# Sequence changes in a minibinder against a Novosphingobium VOC domain-containing protein

A single histidine sits in an otherwise greasy stretch of alanine, isoleucine and leucine, and this strand of the target is the centre of the site described here. The target is a VOC domain-containing protein from Novosphingobium, and the binder is a 77-residue minibinder.

Target sequence: MKPNEPIPPIRIAAIAHILLFVRDAEASARWYGDRLGMKITARSPDGPYRGAIFLSFGQSDHDLALYSAPPDKAGRELGEITLEWDADGQEVAARLALWRRDGVAVEEIRKGAILTGLRLHDPDGRPISLAIGSCGAM

Starting binder sequence: MREINIEADPRDEAILEALSKHFSRQDAEQILSLIKKHIKFPEDGDFFQLGLFILVETEDGREEIALHLFLDRPKKH

Co-folded model of the target and the binder:
């Protein structure tokens, strides 16, 4: 591309995954596994994020990556993260029942009467929102 | 995989300007929209760091672009 030409467009499809800086990637990976049913799919063997743990809900290679960071960075920058959760109504209901049984705090996110997401807090206190498809026929 | 460092004040306009150095303005706006859909930045953080990996359609299939977000608010002393 010649200098000074406009930057050509790309075809953005979606978010592939999000990398989070956490206090303890192994502890957080257990939490995401126990609470959200995510599976560890890989660990980064080298590079700037060596030791990062990759997690998936099962439809992609990974939906989330966790990297251990010092407490002054991990604990201070707690933005809310929204993950897309490919779950039908029976899967949502089953997971809610487990959380109620175990005393896990969960907030419902609604648009009118329609449940559009669920919010939990991860081990660092980070709000994690699970976005649920809004198709009524799920 | 293409990797891009985005350093900016965590304000929409600043992030958009930083993205526009690497993407068309229209694509930068789309990326900012995806960022805001999935990430809400804290108002009082000193430093906010995360990776955002976006999926792009190409002629040969799909590829990922890694955005390394380094968002820092200026401090007054």
């Amino acid at each position: 591309m010649k200098p000074n030409e406009p930057i050509p467009p790309i075809r953005i499809a979606a978010i592939a995954h999000i990398l989070l800086f956490v206090r303890d990637a192994e502890a957080s990976a257990r939490w995401y596994g126990d609470r959200l049913g995510m599976k560890i799919t890989a660990r980064s063997p080298d590079g700037p994020y060596r030791g990062a743990i990759f997690l998936s809900f099962g439809q992609s290679d990974h939906d989330l990556a966790l990297y251990s960071a010092p407490p002054d960075k991990a604990g201070r920058e707690l933005g809310e993260i929204t993950l897309e959760w490919d779950a039908d109504g029976q899967e949502v209901a089953a997971r809610l029942a487990l959380w109620r049984r175990d005393g896990v705090a969960v907030e419902e996110i609604r648009k009118g009467a329609i449940l559009t997401g669920l919010r939990l807090h991860d081990p660092d206190g980070r709000p994690i929102s699970l976005a649920i498809g809004s198709c009524g026929a799920m | 995989m293409r990797e891009i460092n985005i350093e900016a004040d965590p304000r929409d306009e600043a992030i958009l300007e930083a993205l526009s150095k690497h993407f068309s303005r229209q694509d930068a706006e789309q990326i900012l929209s995806l960022i805001k859909k999935h990430i809400k930045f804290p108002e009082d953080g000193d430093f906010f760091q995360l990776g955002l990996f976006i999926l792009v359609e190409t002629e040969d299939g799909r590829e990922e672009i890694a955005l390394h977000l380094f968002l820092d608010r200026p401090k007054k002393h």

The histidine is the target's His17. Around it lie Ala13, Ala14, Ile15, Ala16, Ile18, Leu19, Leu20 and Phe21, with Ile10, Arg11 and Ile12 leading in. Charged residues such as Glu77, Glu80 and Glu84 lie towards the rim. The starting binder sets its strand 2 beside this stretch through backbone hydrogen bonds, while its helix 2 covers Ile10, Ile12 and Ile15.

Both the structures and the outcomes are computed, not measured: the effect of each swap is inferred from how a structure prediction model rates the interface. Whether any of these designs binds in reality is unknown. Each variant is compared with the parent, the best design so far, and replaces it only if it is predicted to be better.

## 1. L50K in strand 2

This swap replaces the binder's Leu50 with lysine. In the parent, Leu50 lies loosely near the target's Ile18, Leu19, Phe21 and Ile81, all of them hydrophobic. The affinity conferred by L50K is predicted to trail that of the parent, which stays in place. Lys50 has only slight contact with Leu19 and Glu77. Elsewhere, the binder's Glu57 gains a salt bridge with Arg11, but this does not make up the difference. A likely reason is that a charged side chain suits this oily patch less well than leucine.

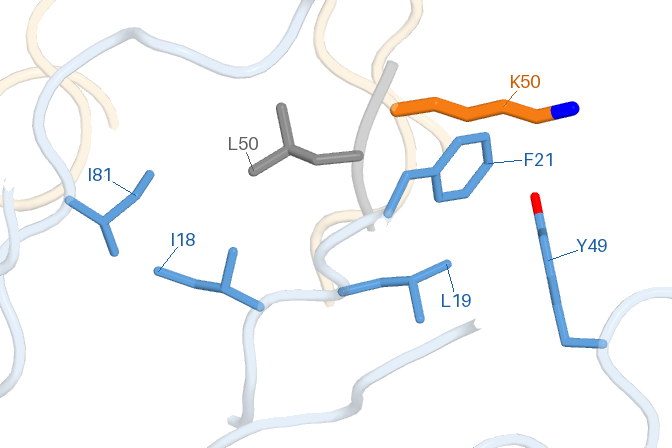
L50K, with the old side chain in gray, the new one in orange and the target's Ile18, Leu19, Phe21, Tyr49 and Ile81 in blue. In every panel, a dashed line is a polar contact in that particular model; the text counts only contacts that most of the models share.

## 2. F47H in strand 2

Phe47 of the binder sits near the rim of the site, where its backbone, not its ring, hydrogen-bonds to the target's Glu77. The swap puts histidine there. Predicted consequence of F47H: preserved binding, about level with the parent, which is kept. His47 brushes Arg76, Glu77 and Leu78 without settling firmly on any of them. Since the phenylalanine ring had no firm contact of its own, little was probably at stake in exchanging it for a smaller, more polar ring.

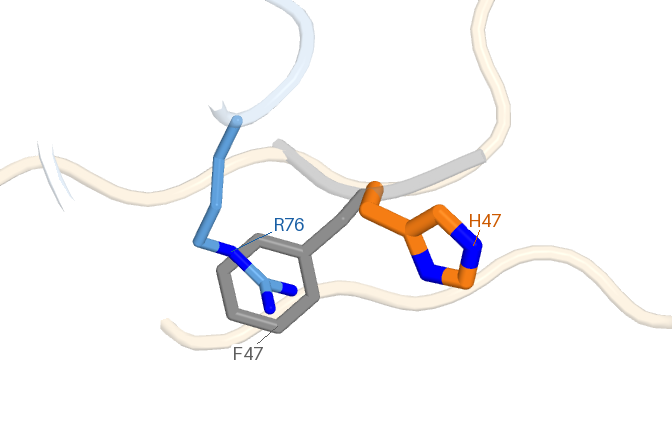
F47H, with the old binder laid onto the new pose and the target's Arg76 drawn.

## 3. F53Q in strand 2

Phe53 is in the middle of strand 2. Its backbone pairs with the target's Ala16 and His17, and its ring rests against His17 and Leu19. The swap brings in glutamine. If we introduce F53Q, what we will see, according to the prediction, is much looser binding, so the parent is unchanged. The model offers no pose firm enough to read contacts from. Glutamine is polar and lacks the aromatic ring, so the loss of hydrophobic surface against Leu19 and His17 is the probable cause.

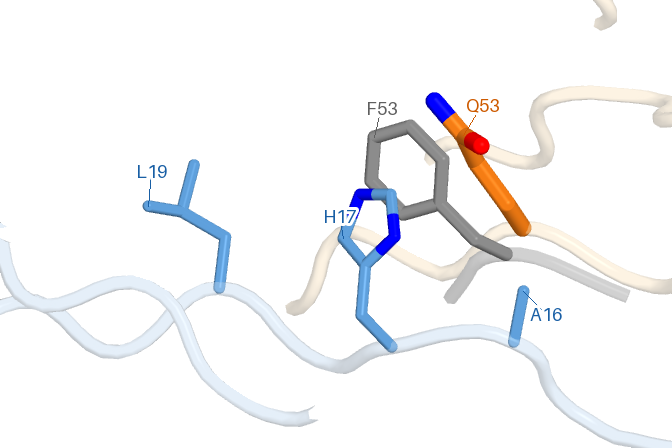
F53Q, with the target's Ala16, His17 and Leu19 drawn.

## 4. D27E in helix 2

Asp27 of the binder reaches the target's Ile10, touching the residue and using its side chain to hydrogen-bond to the backbone there. Glutamate carries the same charge on a longer side chain. Against the parent, D27E is predicted to leave the binder a poorer binder, and it is not carried forward. Glu27 keeps both the hydrogen bond and the contact with Ile10, so its own contacts do not explain the result. Nearby, the binder's Phe23 loses its hold on Ile10; the extra length of glutamate may disturb that fit. The binder's Lys40 also moves away from the target's Arg119, which should help rather than harm, as both are positive.

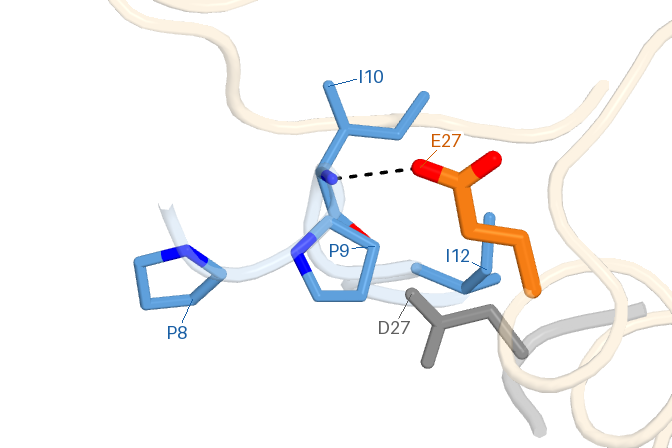
D27E, with the target's Pro8, Pro9, Ile10 and Ile12 drawn.

## 5. Q30R in helix 2 with F53K in strand 2

Two swaps arrive together. Gln30 of the binder lies against the target's Ile12, and Phe53 has the backbone pairing and ring contacts already described at Ala16, His17 and Leu19. It is the Q30R and F53K variant whose binding to the target is assessed here, and that binding is predicted to be far weaker than that of the parent, which remains. No reliable pose emerges, so the new side chains cannot be placed. Both swaps put a positive charge where the parent touches hydrophobic residues, a plausible cause, but the pair cannot be divided into separate effects.

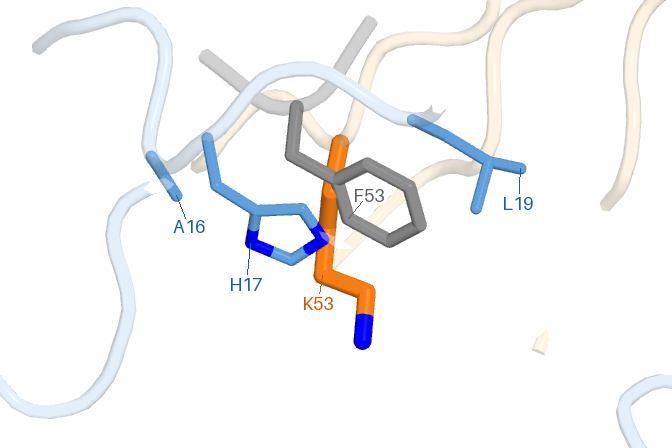
F53K, with the target's Ala16, His17 and Leu19 drawn.

## 6. Q30Y in helix 2

Here Gln30 changes alone, to tyrosine. The parent's glutamine rests on the target's Ile12. The affinity conferred by Q30Y is predicted to trail that of the parent, so glutamine stays. Tyr30 still covers Ile12, and the binder's Asp27 and Ile54 now touch that residue too. In exchange, Asp27 gives up its hydrogen bond and contact at Ile10, and Phe23 also leaves Ile10. The bulkier ring may be displacing its neighbours, so that contact gained at Ile12 is paid for at Ile10.

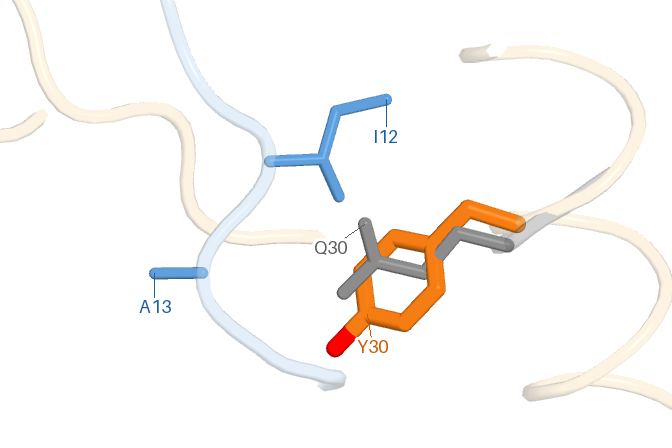
Q30Y, with the target's Ile12 and Ala13 drawn.

## 7. K37E in helix 2 with F53I in strand 2

Lys37 of the binder forms a salt bridge with the target's Glu84, while Phe53 holds its place over His17 and Leu19. The swaps turn the first into glutamate and the second into isoleucine. Predicted consequence of K37E with F53I: severely weakened binding, and neither is kept. There is no trustworthy pose to inspect. K37E would set a negative charge facing another negative charge, which is a likely source of trouble, but F53I also removes an aromatic ring, and the variant does not show how much each contributes.

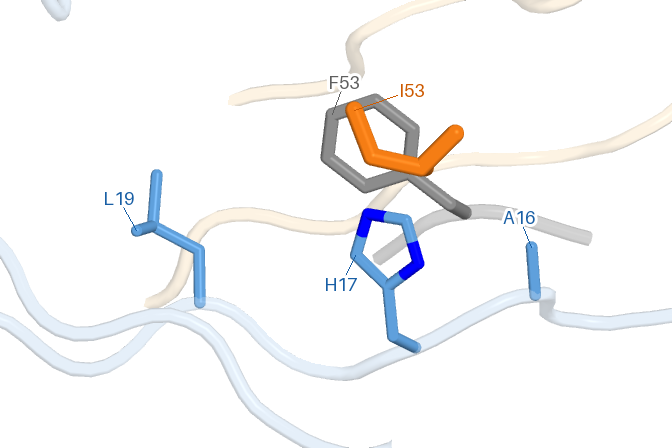
F53I, with the target's Ala16, His17 and Leu19 drawn.

## 8. F47Y in strand 2

Position 47 returns, this time with tyrosine. As before, the parent's Phe47 contributes a backbone hydrogen bond to the target's Glu77 and little through its ring. If we introduce F47Y, what we will see is tighter binding, by the model's prediction, and this variant becomes the new parent. Tyr47 makes only light contact with Glu77, so the listed contacts do not account for the gain. One possibility is that tyrosine keeps a large aromatic ring while its hydroxyl suits the polar rim.

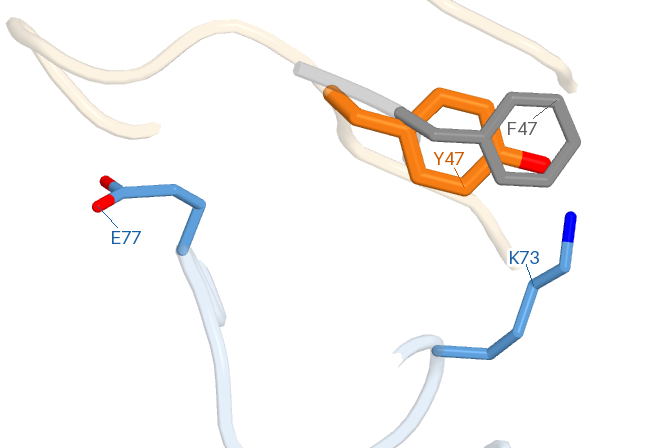
F47Y, with the target's Lys73 and Glu77 drawn.

## 9. L52K in strand 2

With Tyr47 now in the parent, the next swap falls on Leu52, whose side chain rests on the target's Ile15. Against the parent, L52K is predicted to leave the binder a far poorer binder, and leucine is retained. The model settles on no dependable pose. Lysine would bring a charge to a spot where leucine meets isoleucine, and the cost of burying that charge is the probable reason.

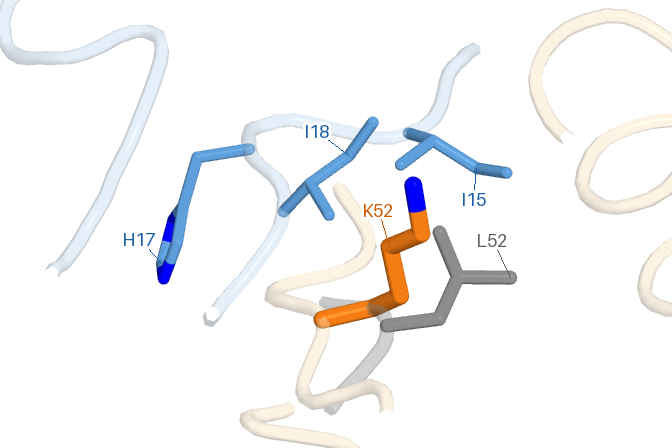
L52K, with the target's Ile15, His17 and Ile18 drawn.

## 10. L55K in strand 2

Leu55 of the binder pairs through its backbone with the target's Ala13 and Ala14, and its side chain lies on Ala13. It is the L55K variant whose binding to the target is assessed here, and that binding is predicted to be far weaker than that of the parent, which carries on. The backbone pairing survives, but Lys55 shifts its side-chain contact to Ala16. The binder's His38 gains Ile18, whereas Pro42 loses Glu77 and Leu50 loses Ile18. Small, nonpolar alanines offer a lysine's charge no partner, which probably matters more than the intact backbone bonds.

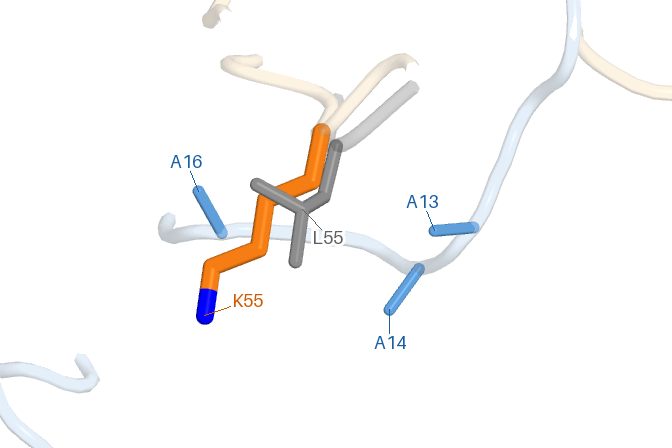
L55K, with the target's Ala13, Ala14 and Ala16 drawn.

## 11. L50M with F53G in strand 2

Leu50, which in this parent rests on the target's Ile18, becomes methionine. Phe53, with its ring on His17 and Leu19, becomes glycine. The affinity conferred by L50M with F53G is predicted to trail that of the parent, and both swaps are dropped. Met50 touches Ile18, Leu20 and Ile81, more than leucine did. Gly53 keeps the backbone bonds to Ala16 and His17 but has no side chain to cover His17 and Leu19. The binder's Glu64 gains a hydrogen bond to His17. The missing ring is the likelier weakness, though this pair alone cannot prove it.

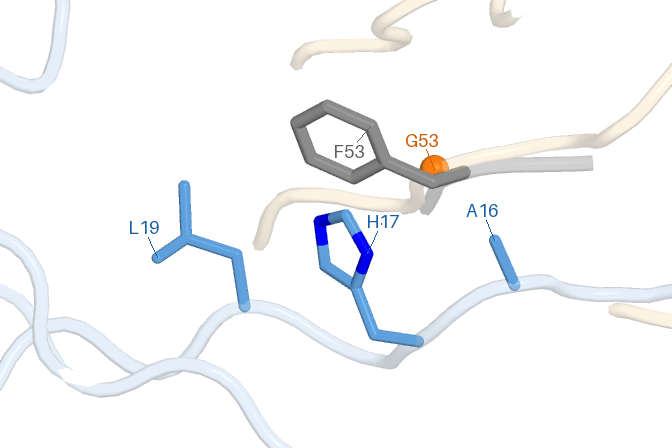
F53G, with the target's Ala16, His17 and Leu19 drawn.

## 12. F23Y in a loop with K37E in helix 2

Phe23 of the binder packs against the target's Ile10, and Lys37 holds its salt bridge with Glu84. The swaps are to tyrosine and glutamate. Predicted consequence of F23Y with K37E: severely weakened binding, so the parent keeps both original residues. Again no pose is secure enough to describe. The reversed charge opposite Glu84 is a reasonable suspect, since F23Y is the milder change, but the two are not tested apart.

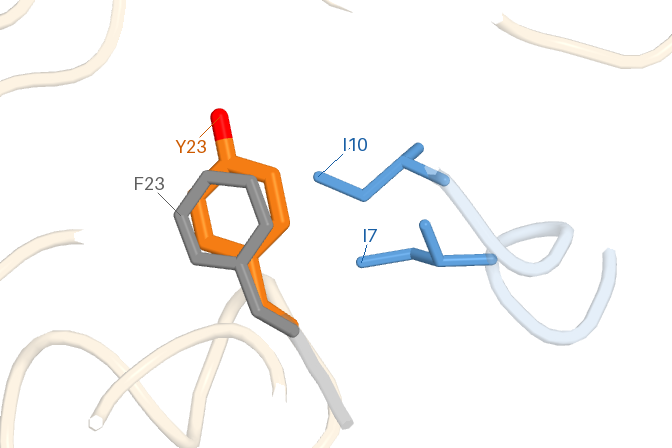
F23Y, with the target's Ile7 and Ile10 drawn.

## 13. L52N in strand 2 with I65K in strand 3

Leu52 sits on the target's Ile15, while Ile65 only grazes Ile10. Asparagine and lysine take their places. If we introduce L52N with I65K, what we will see is much looser binding, the model predicts, and the parent stands. No credible pose results. Both swaps trade a hydrophobic side chain for a polar or charged one, and Leu52 has the firmer contact to lose, but the share of each remains open.

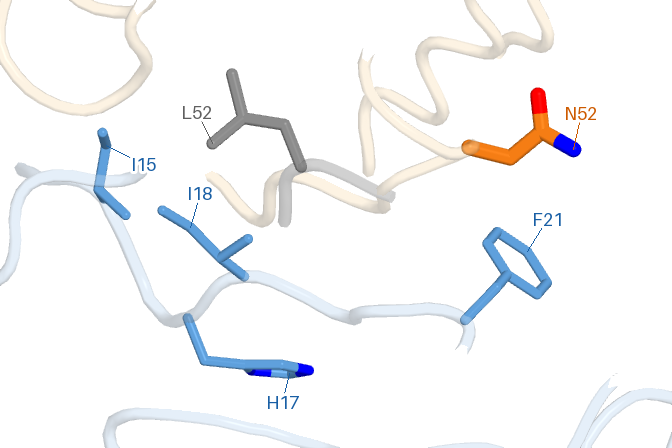
L52N, with the variant laid onto the earlier design's pose and the target's Ile15, His17, Ile18 and Phe21 drawn.

## 14. G51R with F53L in strand 2

Gly51 of the binder has no side chain and meets the target's Leu19 through backbone hydrogen bonding. Two positions on, Phe53 covers His17 and Leu19. The swaps bring arginine and leucine. Against the parent, G51R with F53L is predicted to leave the binder a far poorer binder, and the parent is untouched. The pose is too uncertain to interpret. A large charged side chain beside Leu19 may be poorly accommodated, and leucine lacks phenylalanine's ring; either or both could be responsible.

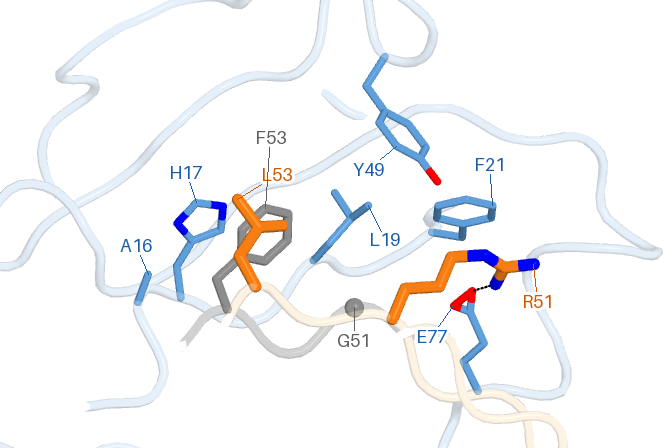
F53L and G51R, with the target's Ala16, His17, Leu19, Phe21, Tyr49 and Glu77 drawn.

## 15. F53G in strand 2

Glycine at position 53 now appears by itself, again removing the ring that lies on the target's His17 and Leu19. It is the F53G variant whose binding to the target is assessed here, and that binding is predicted to be weaker than that of the parent, which keeps its phenylalanine. The backbone bonds to Ala16 and His17 persist, and the binder's Glu64 again gains a hydrogen bond to His17, but Leu50 loses Ile18. With the pairing intact, the lost aromatic surface is the likely cost.

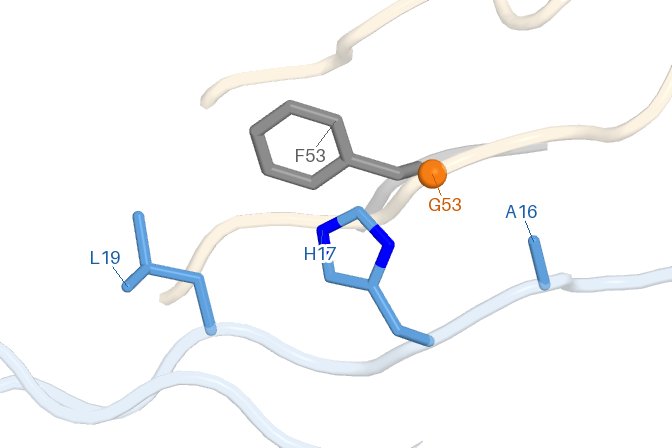
F53G, with the target's Ala16, His17 and Leu19 drawn.

## 16. G51I in strand 2 with D60N in a loop

Gly51 still pairs with the target's Leu19 through its backbone alone. Asp60 has no steady contact with the target. They become isoleucine and asparagine. The affinity conferred by G51I with D60N is predicted to exceed that of the parent, and the double variant becomes the new parent. Ile51 keeps the backbone bond and adds side-chain contact with Leu19, Phe21 and Tyr49. The binder's Leu50 gains Leu20, and Leu52 gains Ile18. Asn60 still touches nothing steadily. The added hydrophobic surface at 51 is the likelier reason, though the swaps are not separated.

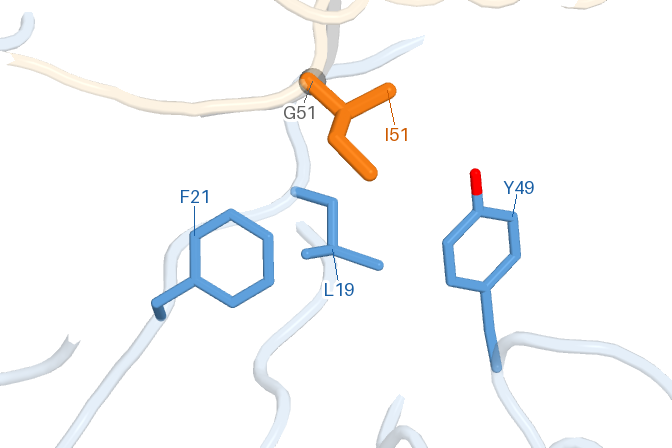
G51I, with the target's Leu19, Phe21 and Tyr49 drawn.

## 17. L50M with L55K in strand 2

In the new parent, Leu50 lies on the target's Ile18 and Leu20, and Leu55 pairs through its backbone with Ala13 and Ala14. Methionine and lysine replace them. Predicted consequence of L50M with L55K: severely weakened binding, and the parent is retained. Met50 holds Ile18 and reaches Ile81 but lets go of Leu20. Lys55 keeps the backbone bonds and leans on Ala16, while the binder's Glu57 loses Arg11. L55K alone had a similarly large predicted cost in variant 10, so the lysine probably accounts for much of this one.

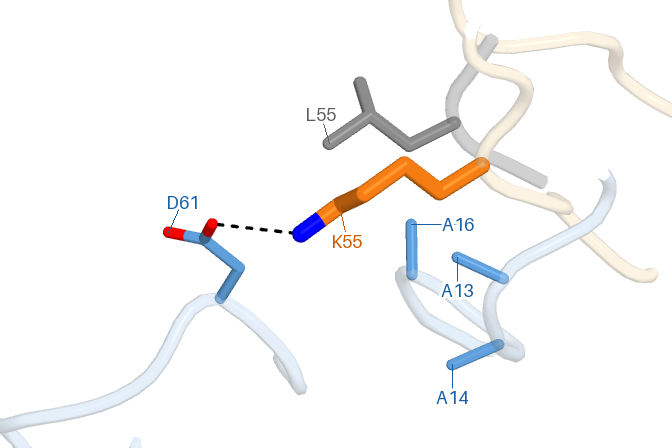
L55K, with the target's Ala13, Ala14, Ala16 and Asp61 drawn.

## The resulting design

The best design overall is the parent set by variant 16, which carries F47Y, G51I and D60N. It is predicted to be a far better binder than the starting design, with a confidently modelled interface.

Final binder sequence: MREINIEADPRDEAILEALSKHFSRQDAEQILSLIKKHIKFPEDGDYFQLILFILVETENGREEIALHLFLDRPKKH

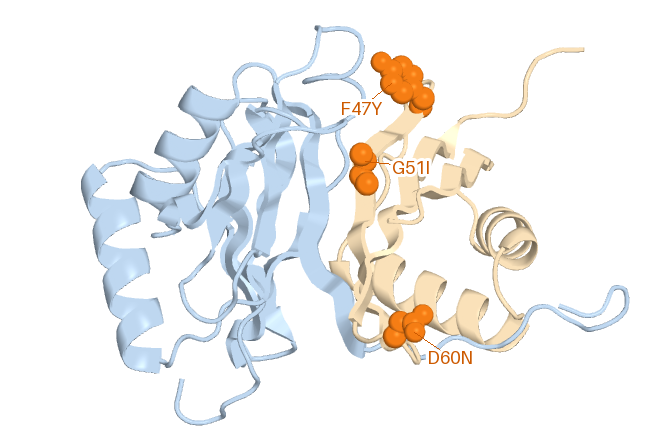
The whole final complex, with the target in pale blue, the binder in pale orange and the side chains that differ from the start as orange spheres.

## What this target wants from a binder

The predictions favor a binder strand that pairs with the target's strand from Ala13 to Leu19 and covers it with hydrophobic side chains. Position 53 calls for phenylalanine, over His17 and Leu19. Glycine and glutamine are each predicted to be worse there on their own, glutamine by far; lysine, isoleucine and leucine fail only in company, so their own cost is less certain. Backbone pairing helps but is not enough, as F53G and L55K both show.

Leucine is favored at 52, against Ile15 and now Ile18, and at 55, beside the alanines. Lysine at either is predicted to be very costly. Position 50 also prefers leucine to lysine, while methionine there was never tried alone. At 51, isoleucine looks better than glycine because it can reach Leu19, Phe21 and Tyr49, with the caution that D60N came with it.

On helix 2, the predictions favor aspartate at 27, bonded to the backbone of Ile10, and glutamine at 30, on Ile12; a longer or bulkier side chain seems to unsettle Phe23's contact with Ile10. Lysine at 37 suits Glu84, and reversing its charge is best avoided, although that swap was only seen beside others.

The rim is more forgiving. Position 47 tolerates histidine and gains from tyrosine, which in the final model hydrogen-bonds to the backbone of Asp72 and rests on Glu77. In short, the predictions favor hydrophobic side chains over the central strand, charges kept for partners of opposite sign, and polar aromatics at the edge.